# A nanobody against Regulator of ribonuclease activity B

An aspartate on a β-strand, within reach of several CDR2 residues, marked the site where this nanobody met its target, Regulator of ribonuclease activity B from Aeromonas hydrophila subsp. hydrophila. All structures and binding changes here came from computational prediction, not measurement.

Target sequence: MSLDMQEWREETTAIVNELLADGSNPDLEYEIEHHFACQDFDLLEKAAVDLFKAGFEVTDAEEMELDDGATIFCFDATTECKLDIETIVADIAKMLPILEKYGVDYDGWGTYFQE

Starting nanobody: AVQLQASGGGFVQPGGSLRLSCAASGFIFSIYFMGWFRQAPGKEREFVSAISGRGLRTYYADSVKGRFTISRDNSKNTVYLQMNSLRAEDTATYYCARHSNLSLRGYSDSEQYGVWGQGTQVTVSS

A model of the two together, with the target as the first chain:
Amino acid sequence: MSLDMQEWREETTAIVNELLADGSNPDLEYEIEHHFACQDFDLLEKAAVDLFKAGFEVTDAEEMELDDGATIFCFDATTECKLDIETIVADIAKMLPILEKYGVDYDGWGTYFQE
Amino acid sequence: AVQLQASGGGFVQPGGSLRLSCAASGFIFSIYFMGWFRQAPGKEREFVSAISGRGLRTYYADSVKGRFTISRDNSKNTVYLQMNSLRAEDTATYYCARHSNLSLRGYSDSEQYGVWGQGTQVTVSS
Repeated sequence: MSLDMQEWREETTAIVNELLADGSNPDLEYEIEHHFACQDFDLLEKAAVDLFKAGFEVTDAEEMELDDGATIFCFDATTECKLDIETIVADIAKMLPILEKYGVDYDGWGTYFQE
Repeated sequence: AVQLQASGGGFVQPGGSLRLSCAASGFIFSIYFMGWFRQAPGKEREFVSAISGRGLRTYYADSVKGRFTISRDNSKNTVYLQMNSLRAEDTATYYCARHSNLSLRGYSDSEQYGVWGQGTQVTVSS
């Protein structure tokens, strides 16, 4: 189930605070990975095109199998920025209308620790 | 304190089923990617399965695909491993682990996991 923008802001705040508390350097730029899934490959491709047009780098889709044997496709969209909550939230706000348009599920975002 | 406690192991005949649980505490469970690994005596720890924070991505070792299912319930801070069609070669201590990064890159590499449970024994007798 999708979260609303206030819930994504709370999640983003939690992630950023966790990374900084664990020693991530706030002055560096990070590759921010946004994780997506969709059962319909054609809709996923359309979403990937629109995300690319919105300024994100997108990965190739990866095929996976759900518990019931159904196929799901997963891909990421990436940006680079500092661990800045408002920047990341703004990027999520750009993505959500695109994801809703094509029925793509958003699995949240993550990155790597950097000291 | 960050803790992972695996349970649900036991003694089962070939072809049987077990469900492992891993209870997590001390951290924001839903943002972390989780994995199951196993280790038989005298062997290296090997990857079994991994799951993304919201559960939309799952990965399996080839040796368990179609037989094992990873899942999570973020309301209970718990990750599960349903093991069906068990074989003698599945005998091992099973460990749950939390990935060190908020990414599944390296999901099968045990060195990428920073927090480990104590493990639960699964024994499949012939």

Numbering runs sequentially along each chain, not by an antibody scheme. That aspartate, target Asp107, lay on a sheet with His35 and the acidic Glu31, Glu33 and Asp76. The binder's CDR2 covered this sheet, CDR1 rested on a helix bearing Glu11, Ile15 and Glu18, and CDR3 reached from the helix to target Tyr112. Each round began from the template, the best design so far.

## CDR3 and its surroundings

In round 1, with I28D, T58K and R105K, the binder's predicted hold on the target loosened. Binder Ile28 had rested on target Ala14, Thr58 had grazed the surface, and Arg105 had paired with target Glu31 and Glu33. The variant could not be placed reliably, so no single swap could be blamed.

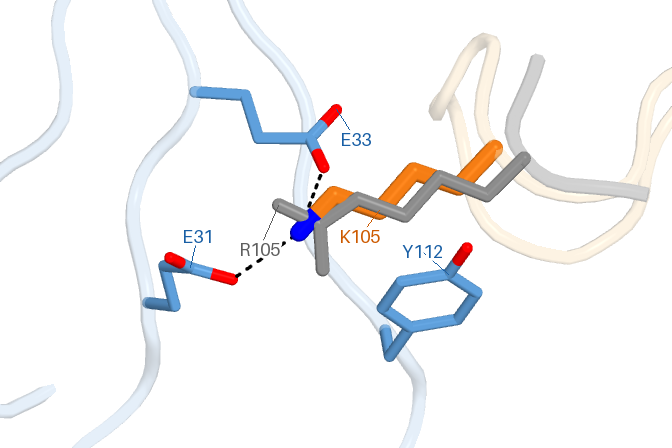
R105K near target Glu31, Glu33 and Tyr112, with the old side chain gray, the new one orange and target residues blue. Here and below, any dashes link polar atoms that lie close in one sampled model; the text goes by what most predictions agree on, which may be fewer bonds.

In round 2, predicted affinity following N101D turned out slightly higher. Like the asparagine, binder Asp101 lay against target Tyr112 and hydrogen-bonded to the Phe113 backbone, so its contacts did not explain the gain. Elsewhere, binder Arg57 met target His35. N101D entered the template.

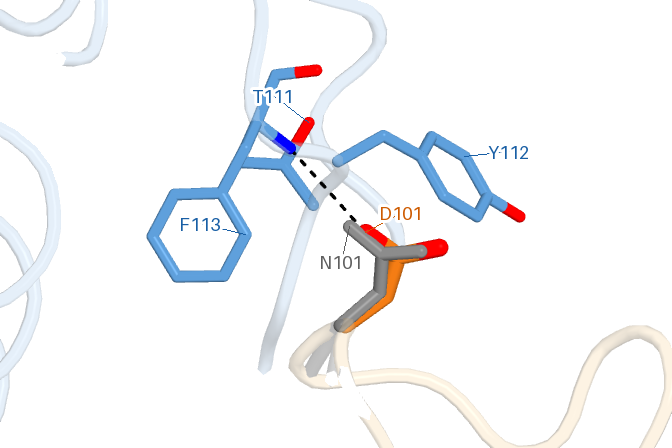
N101D beside target Thr111, Tyr112 and Phe113.

Round 3 put S52R, R54E and D101L in the binder: likely a far poorer binder than the template. No dependable pose emerged. Binder Ser52 had bonded to target Asp107, Arg54 to target Glu11, and Asp101 to target Phe113. A glutamate facing those acids was plausibly repelled, although the other swaps may have contributed.

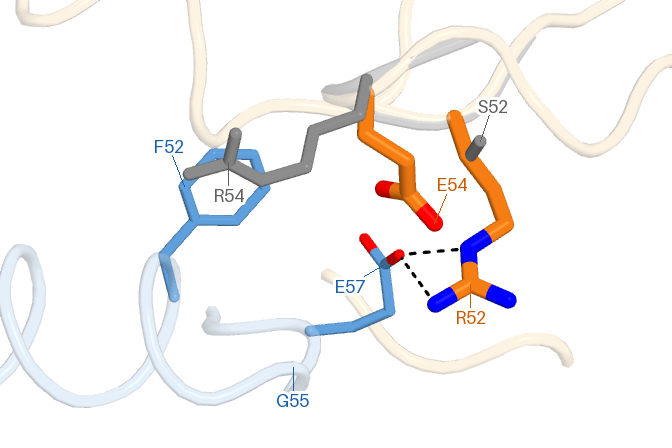
R54E and S52R, with the old binder laid onto the new pose, near target Phe52, Gly55 and Glu57.

As a result of L102F in round 4, modelled affinity was neither clearly gained nor lost, and the template stood. Binder Leu102 had nestled against target Ile15, Leu19 and Gly110, its backbone bonded to that of Thr111. Phenylalanine kept all this and reached target Glu18, suggesting room for a larger nonpolar group.

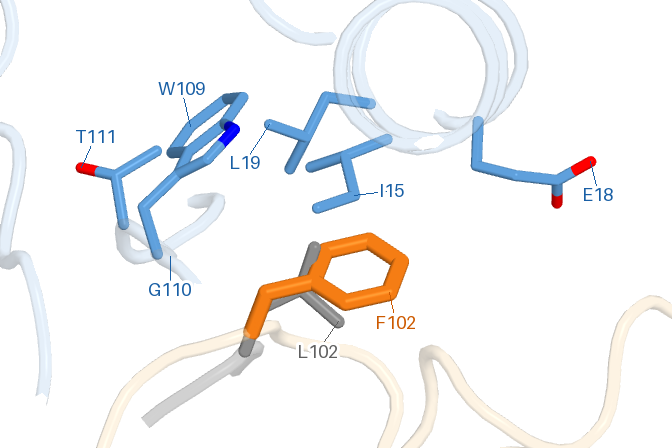
L102F among target Ile15, Glu18, Leu19, Trp109, Gly110 and Thr111.

With L102M in round 5, the computed hold loosened slightly. Methionine kept target Ile15 and the backbone bond and reached Glu18, but left Leu19 and Gly110. The slender, flexible chain perhaps filled this hollow less well than leucine or phenylalanine.

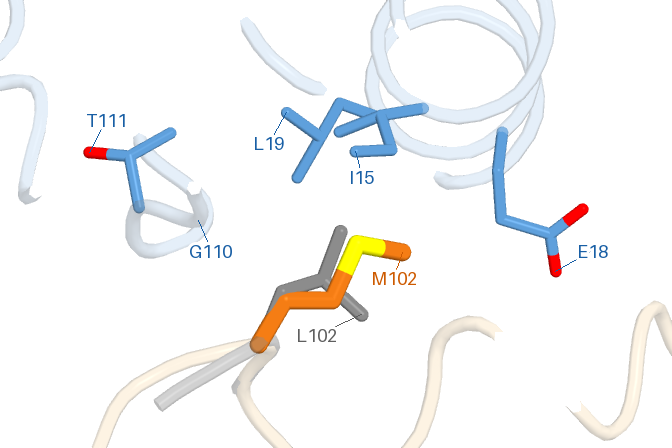
L102M among target Ile15, Glu18, Leu19, Gly110 and Thr111.

## The sheet and its rim

In round 6, predicted affinity following S52L, L56I, L102F and R105K turned out far higher. Binder Leu52 traded serine's hydrogen bond to target Asp107 for packing against both His35 and Asp107, while the backbones of binder Ile56 and Arg57 gained bonds to that aspartate. Binder Phe102 lay against the helix, and Lys105 kept the salt bridges to target Glu31 and Glu33 but left Tyr112.

Leucine may have sheltered the aspartate while the backbone satisfied its polar needs, though this round isolated no swap. All four were carried forward.

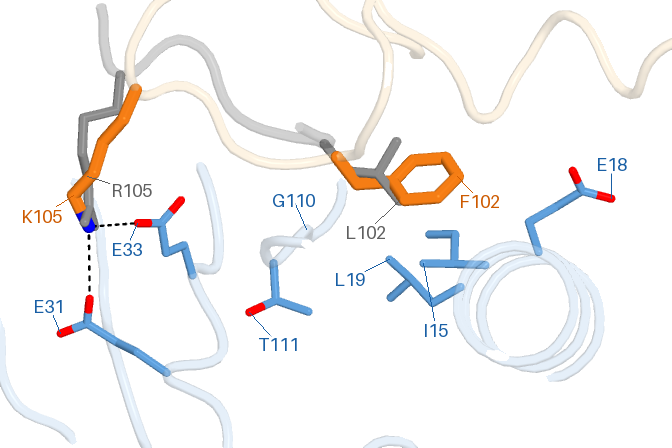
L102F and R105K with target Ile15, Glu18, Leu19, Glu31, Glu33, Gly110 and Thr111.

Round 7 put T58M in the binder: likely on par with the template, which was retained. Threonine had only brushed target Met64, and methionine merely skimmed Met64 and Leu66, apparently burying too little surface to matter.

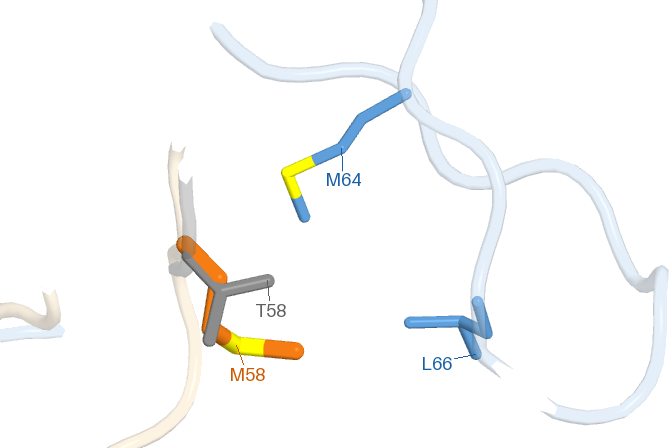
T58M near target Met64 and Leu66.

As a result of S110E in round 8, predicted affinity was lost. Neither residue at this CDR3 position made lasting contact with the target, although binder Arg54 lost its salt bridge to target Glu11. Longer-range repulsion from the acidic surface was one possible cause.

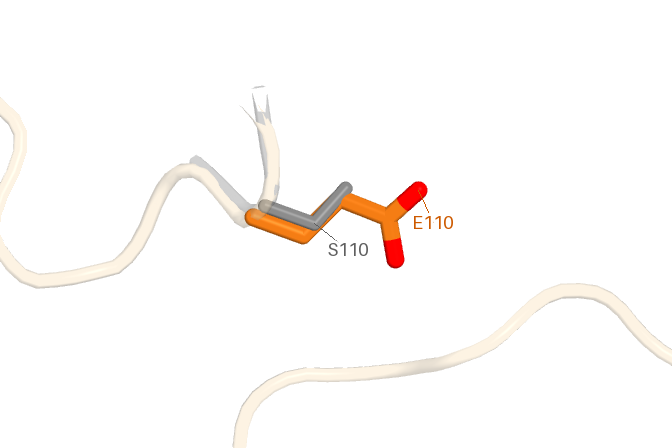
S110E, with no target residue close enough to draw.

With G53N, R57T and D101L in round 9, the modelled hold loosened greatly, and the binder's placement became uncertain. Binder Gly53 had grazed target Asp107, and Asp101 had leaned on target Tyr112. Binder Arg57 had paired with target Asp76 and bonded to the backbones of Phe36 and Phe75. Threonine was probably too short to do likewise, though its effect was not isolated.

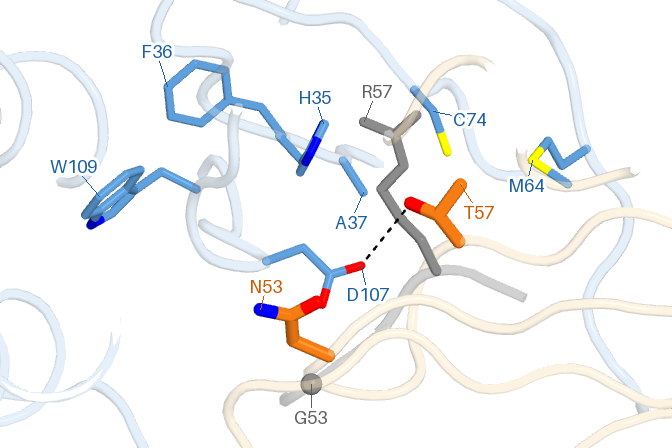
R57T and G53N with target His35, Phe36, Ala37, Met64, Cys74, Asp107 and Trp109.

In round 10, computed affinity following L52S, G53S, K105G and S110A turned out far lower. Binder Ser52 regained its bond to target Asp107, but leucine's packing vanished, as did the backbone bonds from binder Ile56 and Arg57. Binder Gly105 had no charge to offer target Glu31 and Glu33. Either change could have mattered, while contacts at binder positions 53 and 110 stayed negligible.

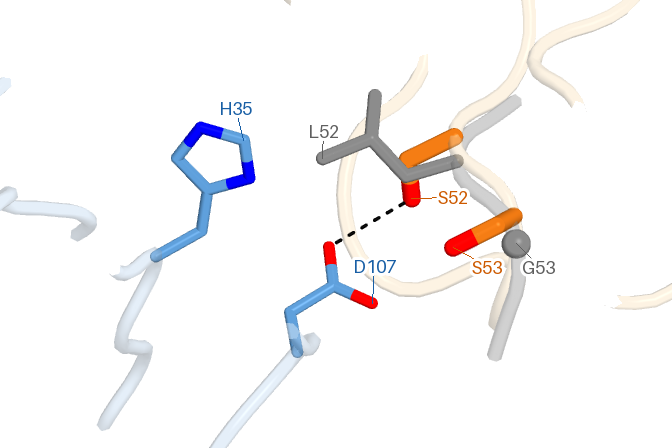
L52S and G53S beside target His35 and Asp107.

Round 11 put R54Y, R57H and F102H in the binder: likely a much poorer binder than the template. The new rings still packed and hydrogen-bonded, but the arginines' salt bridges to target Glu11 and Asp76 were gone. Binder His102 also brought polarity against target Ile15 and Leu19. Together, these suggested that close contact could not replace matching chemistry.

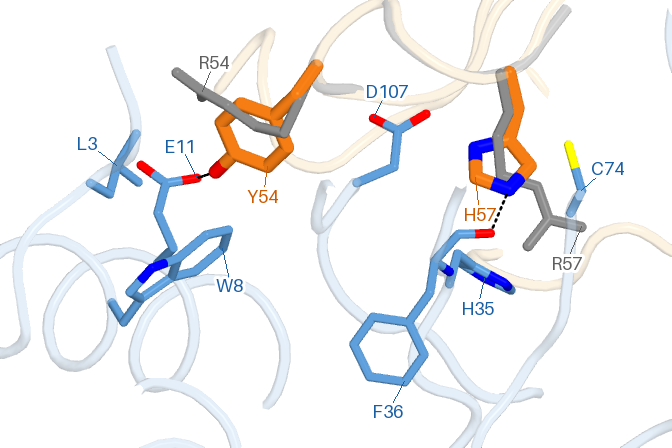
R57H and R54Y with target Leu3, Trp8, Glu11, His35, Phe36, Cys74 and Asp107.

## CDR3 and the acidic strands

As a result of Q112G in round 12, expected affinity was essentially unchanged, and the swap was not kept. Neither glutamine nor glycine at this binder position engaged the target steadily, which fitted the neutral result.

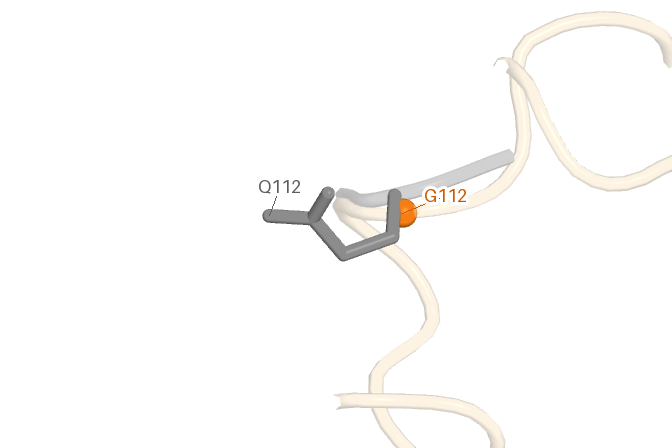
Q112G, with no target residue near enough to show.

With L52S, T58K, K105D and S110A in round 13, the predicted hold loosened sharply. Binder Lys58 gained a salt bridge to target Asp67, and Ala110 stayed clear of the target. However, leucine's packing was again lost, and binder position 105 now met target Tyr112 instead of pairing with Glu31 and Glu33. An acid probably suited those glutamates poorly.

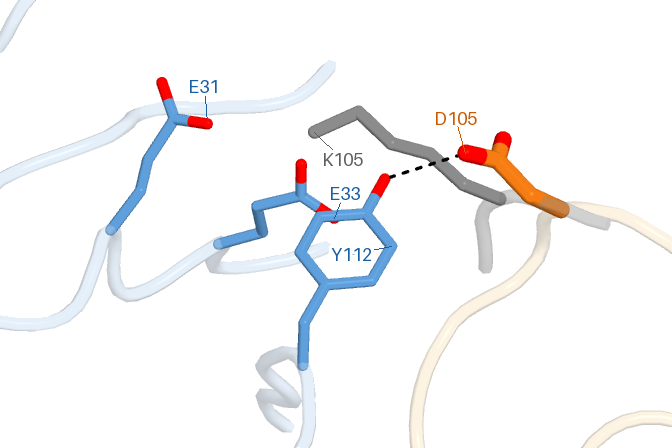
K105D near target Glu31, Glu33 and Tyr112.

In round 14, modelled affinity following D101H turned out lower. Aspartate had rested on target Tyr112, whereas histidine only skirted Thr111 and Phe113. Binder Ser103 lost its backbone bond to target Thr111, and binder Lys105 its bridge to Glu31, suggesting that the ring had unsettled the loop.

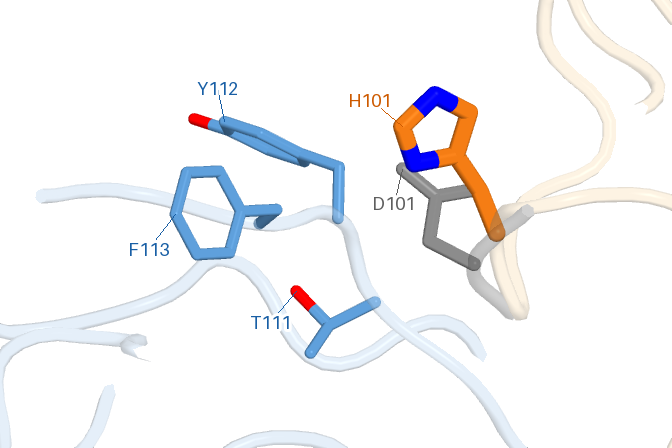
D101H beside target Thr111, Tyr112 and Phe113.

Round 15 put G53S, T58K and L104R in the binder: likely a slightly better binder than the template. Binder Arg104 kept leucine's contact with target His35, adding a salt bridge to Asp76 and a bond from its own backbone to Glu33. Binder Lys58 paired with target Asp67, while Ser53 hardly reached the target. Extra positive charge plausibly suited the acidic face, and all three swaps joined the template with the credit undivided.

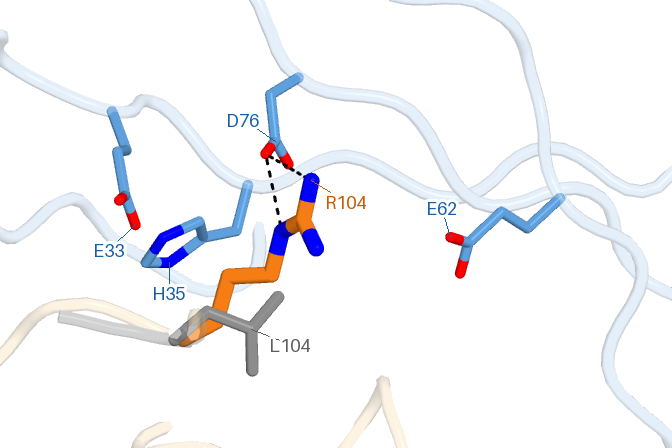
L104R among target Glu33, His35, Glu62 and Asp76.

## CDR2 around target Asp107

As a result of L52N in round 16, much predicted affinity was lost. Asparagine hydrogen-bonded to target Asp107 but gave up leucine's packing there and on His35. The backbones of binder Arg54 and Gly55 also released the aspartate. This lone swap supported the inference that nonpolar bulk at position 52 helped seat the loop.

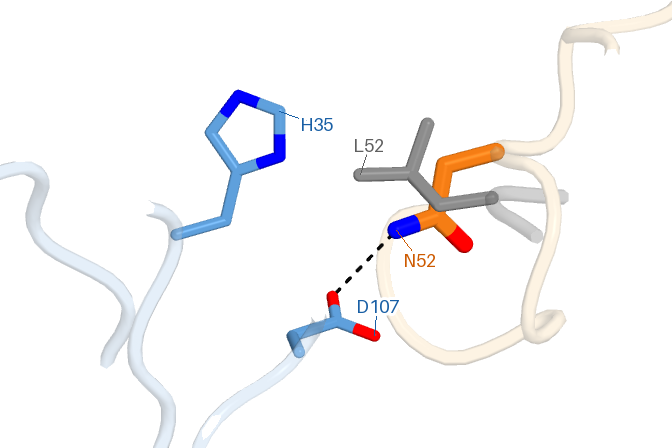
L52N beside target His35 and Asp107.

With I31E, R54N, G55R and R104H in round 17, the computed hold loosened greatly, leaving no trustworthy pose. Binder Ile31 had covered target Ala14 and Ile15, and binder Gly55 had lent its backbone to Asp107. The replaced arginines had paired with target Glu11 and Asp76. Too much changed at once to assign a cause.

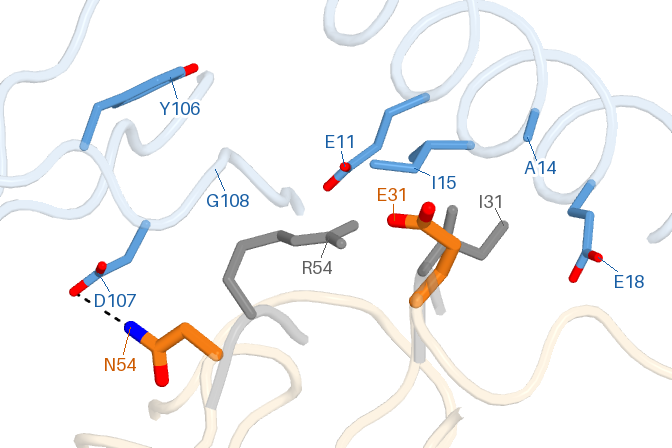
R54N and I31E with target Glu11, Ala14, Ile15, Glu18, Tyr106, Asp107 and Gly108.

In round 18, predicted affinity following L52Y, S53L, R54H and K105E turned out lower. Binder Tyr52 preserved the packing on target His35 and Asp107, and Leu53 made only glancing contact. Binder His54 offered target Glu11 a hydrogen bond in place of a salt bridge, and binder Glu105 sat near the like-charged target Glu33. Poorer charge matching was a likely contributor.

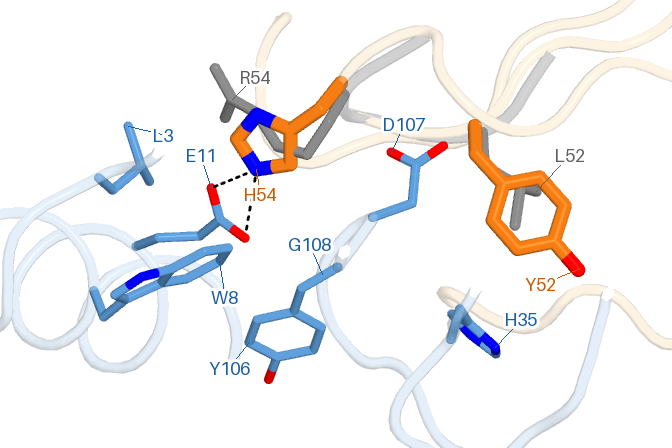
R54H and L52Y with target Leu3, Trp8, Glu11, His35, Tyr106, Asp107 and Gly108.

Round 19 put L52S, R104L and S108D in the binder: likely a far poorer binder than the template. Serine replaced packing with a hydrogen bond, and the backbones of binder Arg54 and Gly55 let go of target Asp107, echoing L52N. Binder Leu104 kept target His35 but lost Asp76, while binder Asp108 had no stable partner.

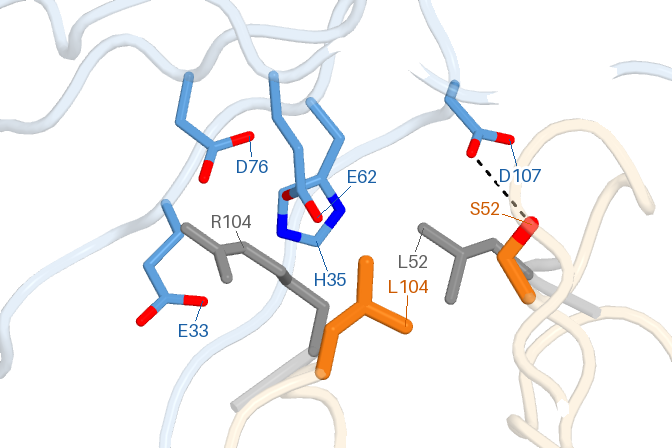
R104L and L52S with target Glu33, His35, Glu62, Asp76 and Asp107.

## The whole interface

The best design was the template from round 15, carrying S52L, G53S, L56I, T58K, N101D, L102F, L104R and R105K. It was predicted to bind far better than the starting nanobody, with a confidently modelled interface.

Final nanobody: AVQLQASGGGFVQPGGSLRLSCAASGFIFSIYFMGWFRQAPGKEREFVSAILSRGIRKYYADSVKGRFTISRDNSKNTVYLQMNSLRAEDTATYYCARHSDFSRKGYSDSEQYGVWGQGTQVTVSS

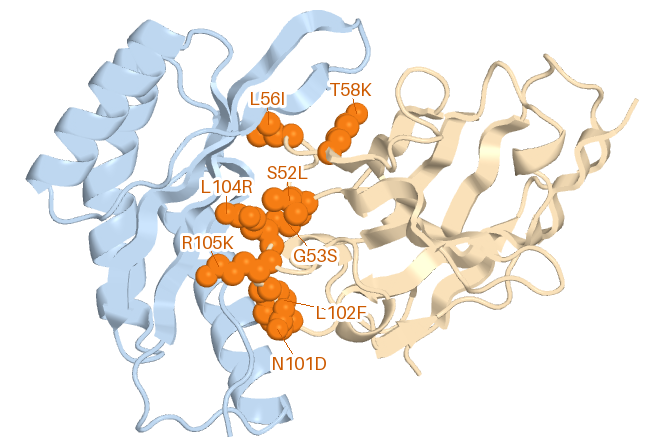
The final complex, with the target pale blue, the binder pale orange and side chains that differ from the start as orange spheres.

The predictions favored a CDR2 that held target Asp107 through the backbone of binder residues 54 to 57, with leucine at 52 lying across that aspartate and target His35. Around this core they favored positive side chains: binder Arg54 for target Glu11, Arg57 and Arg104 for target Asp76, Lys105 for target Glu31, and Lys58 for target Asp67. Evidence for these charges came from combined swaps, so their individual worth remained uncertain.

Along the target helix, the favored designs kept binder Ile31 and Tyr32, with phenylalanine or leucine at 102. Beside target Tyr112, aspartate at binder position 101 fared slightly better than asparagine and plainly better than histidine. The predictions argued against small polar residues at 52, removing or reversing the interface's positive charges, and glutamate at 110, even though that position lay outside the contact surface.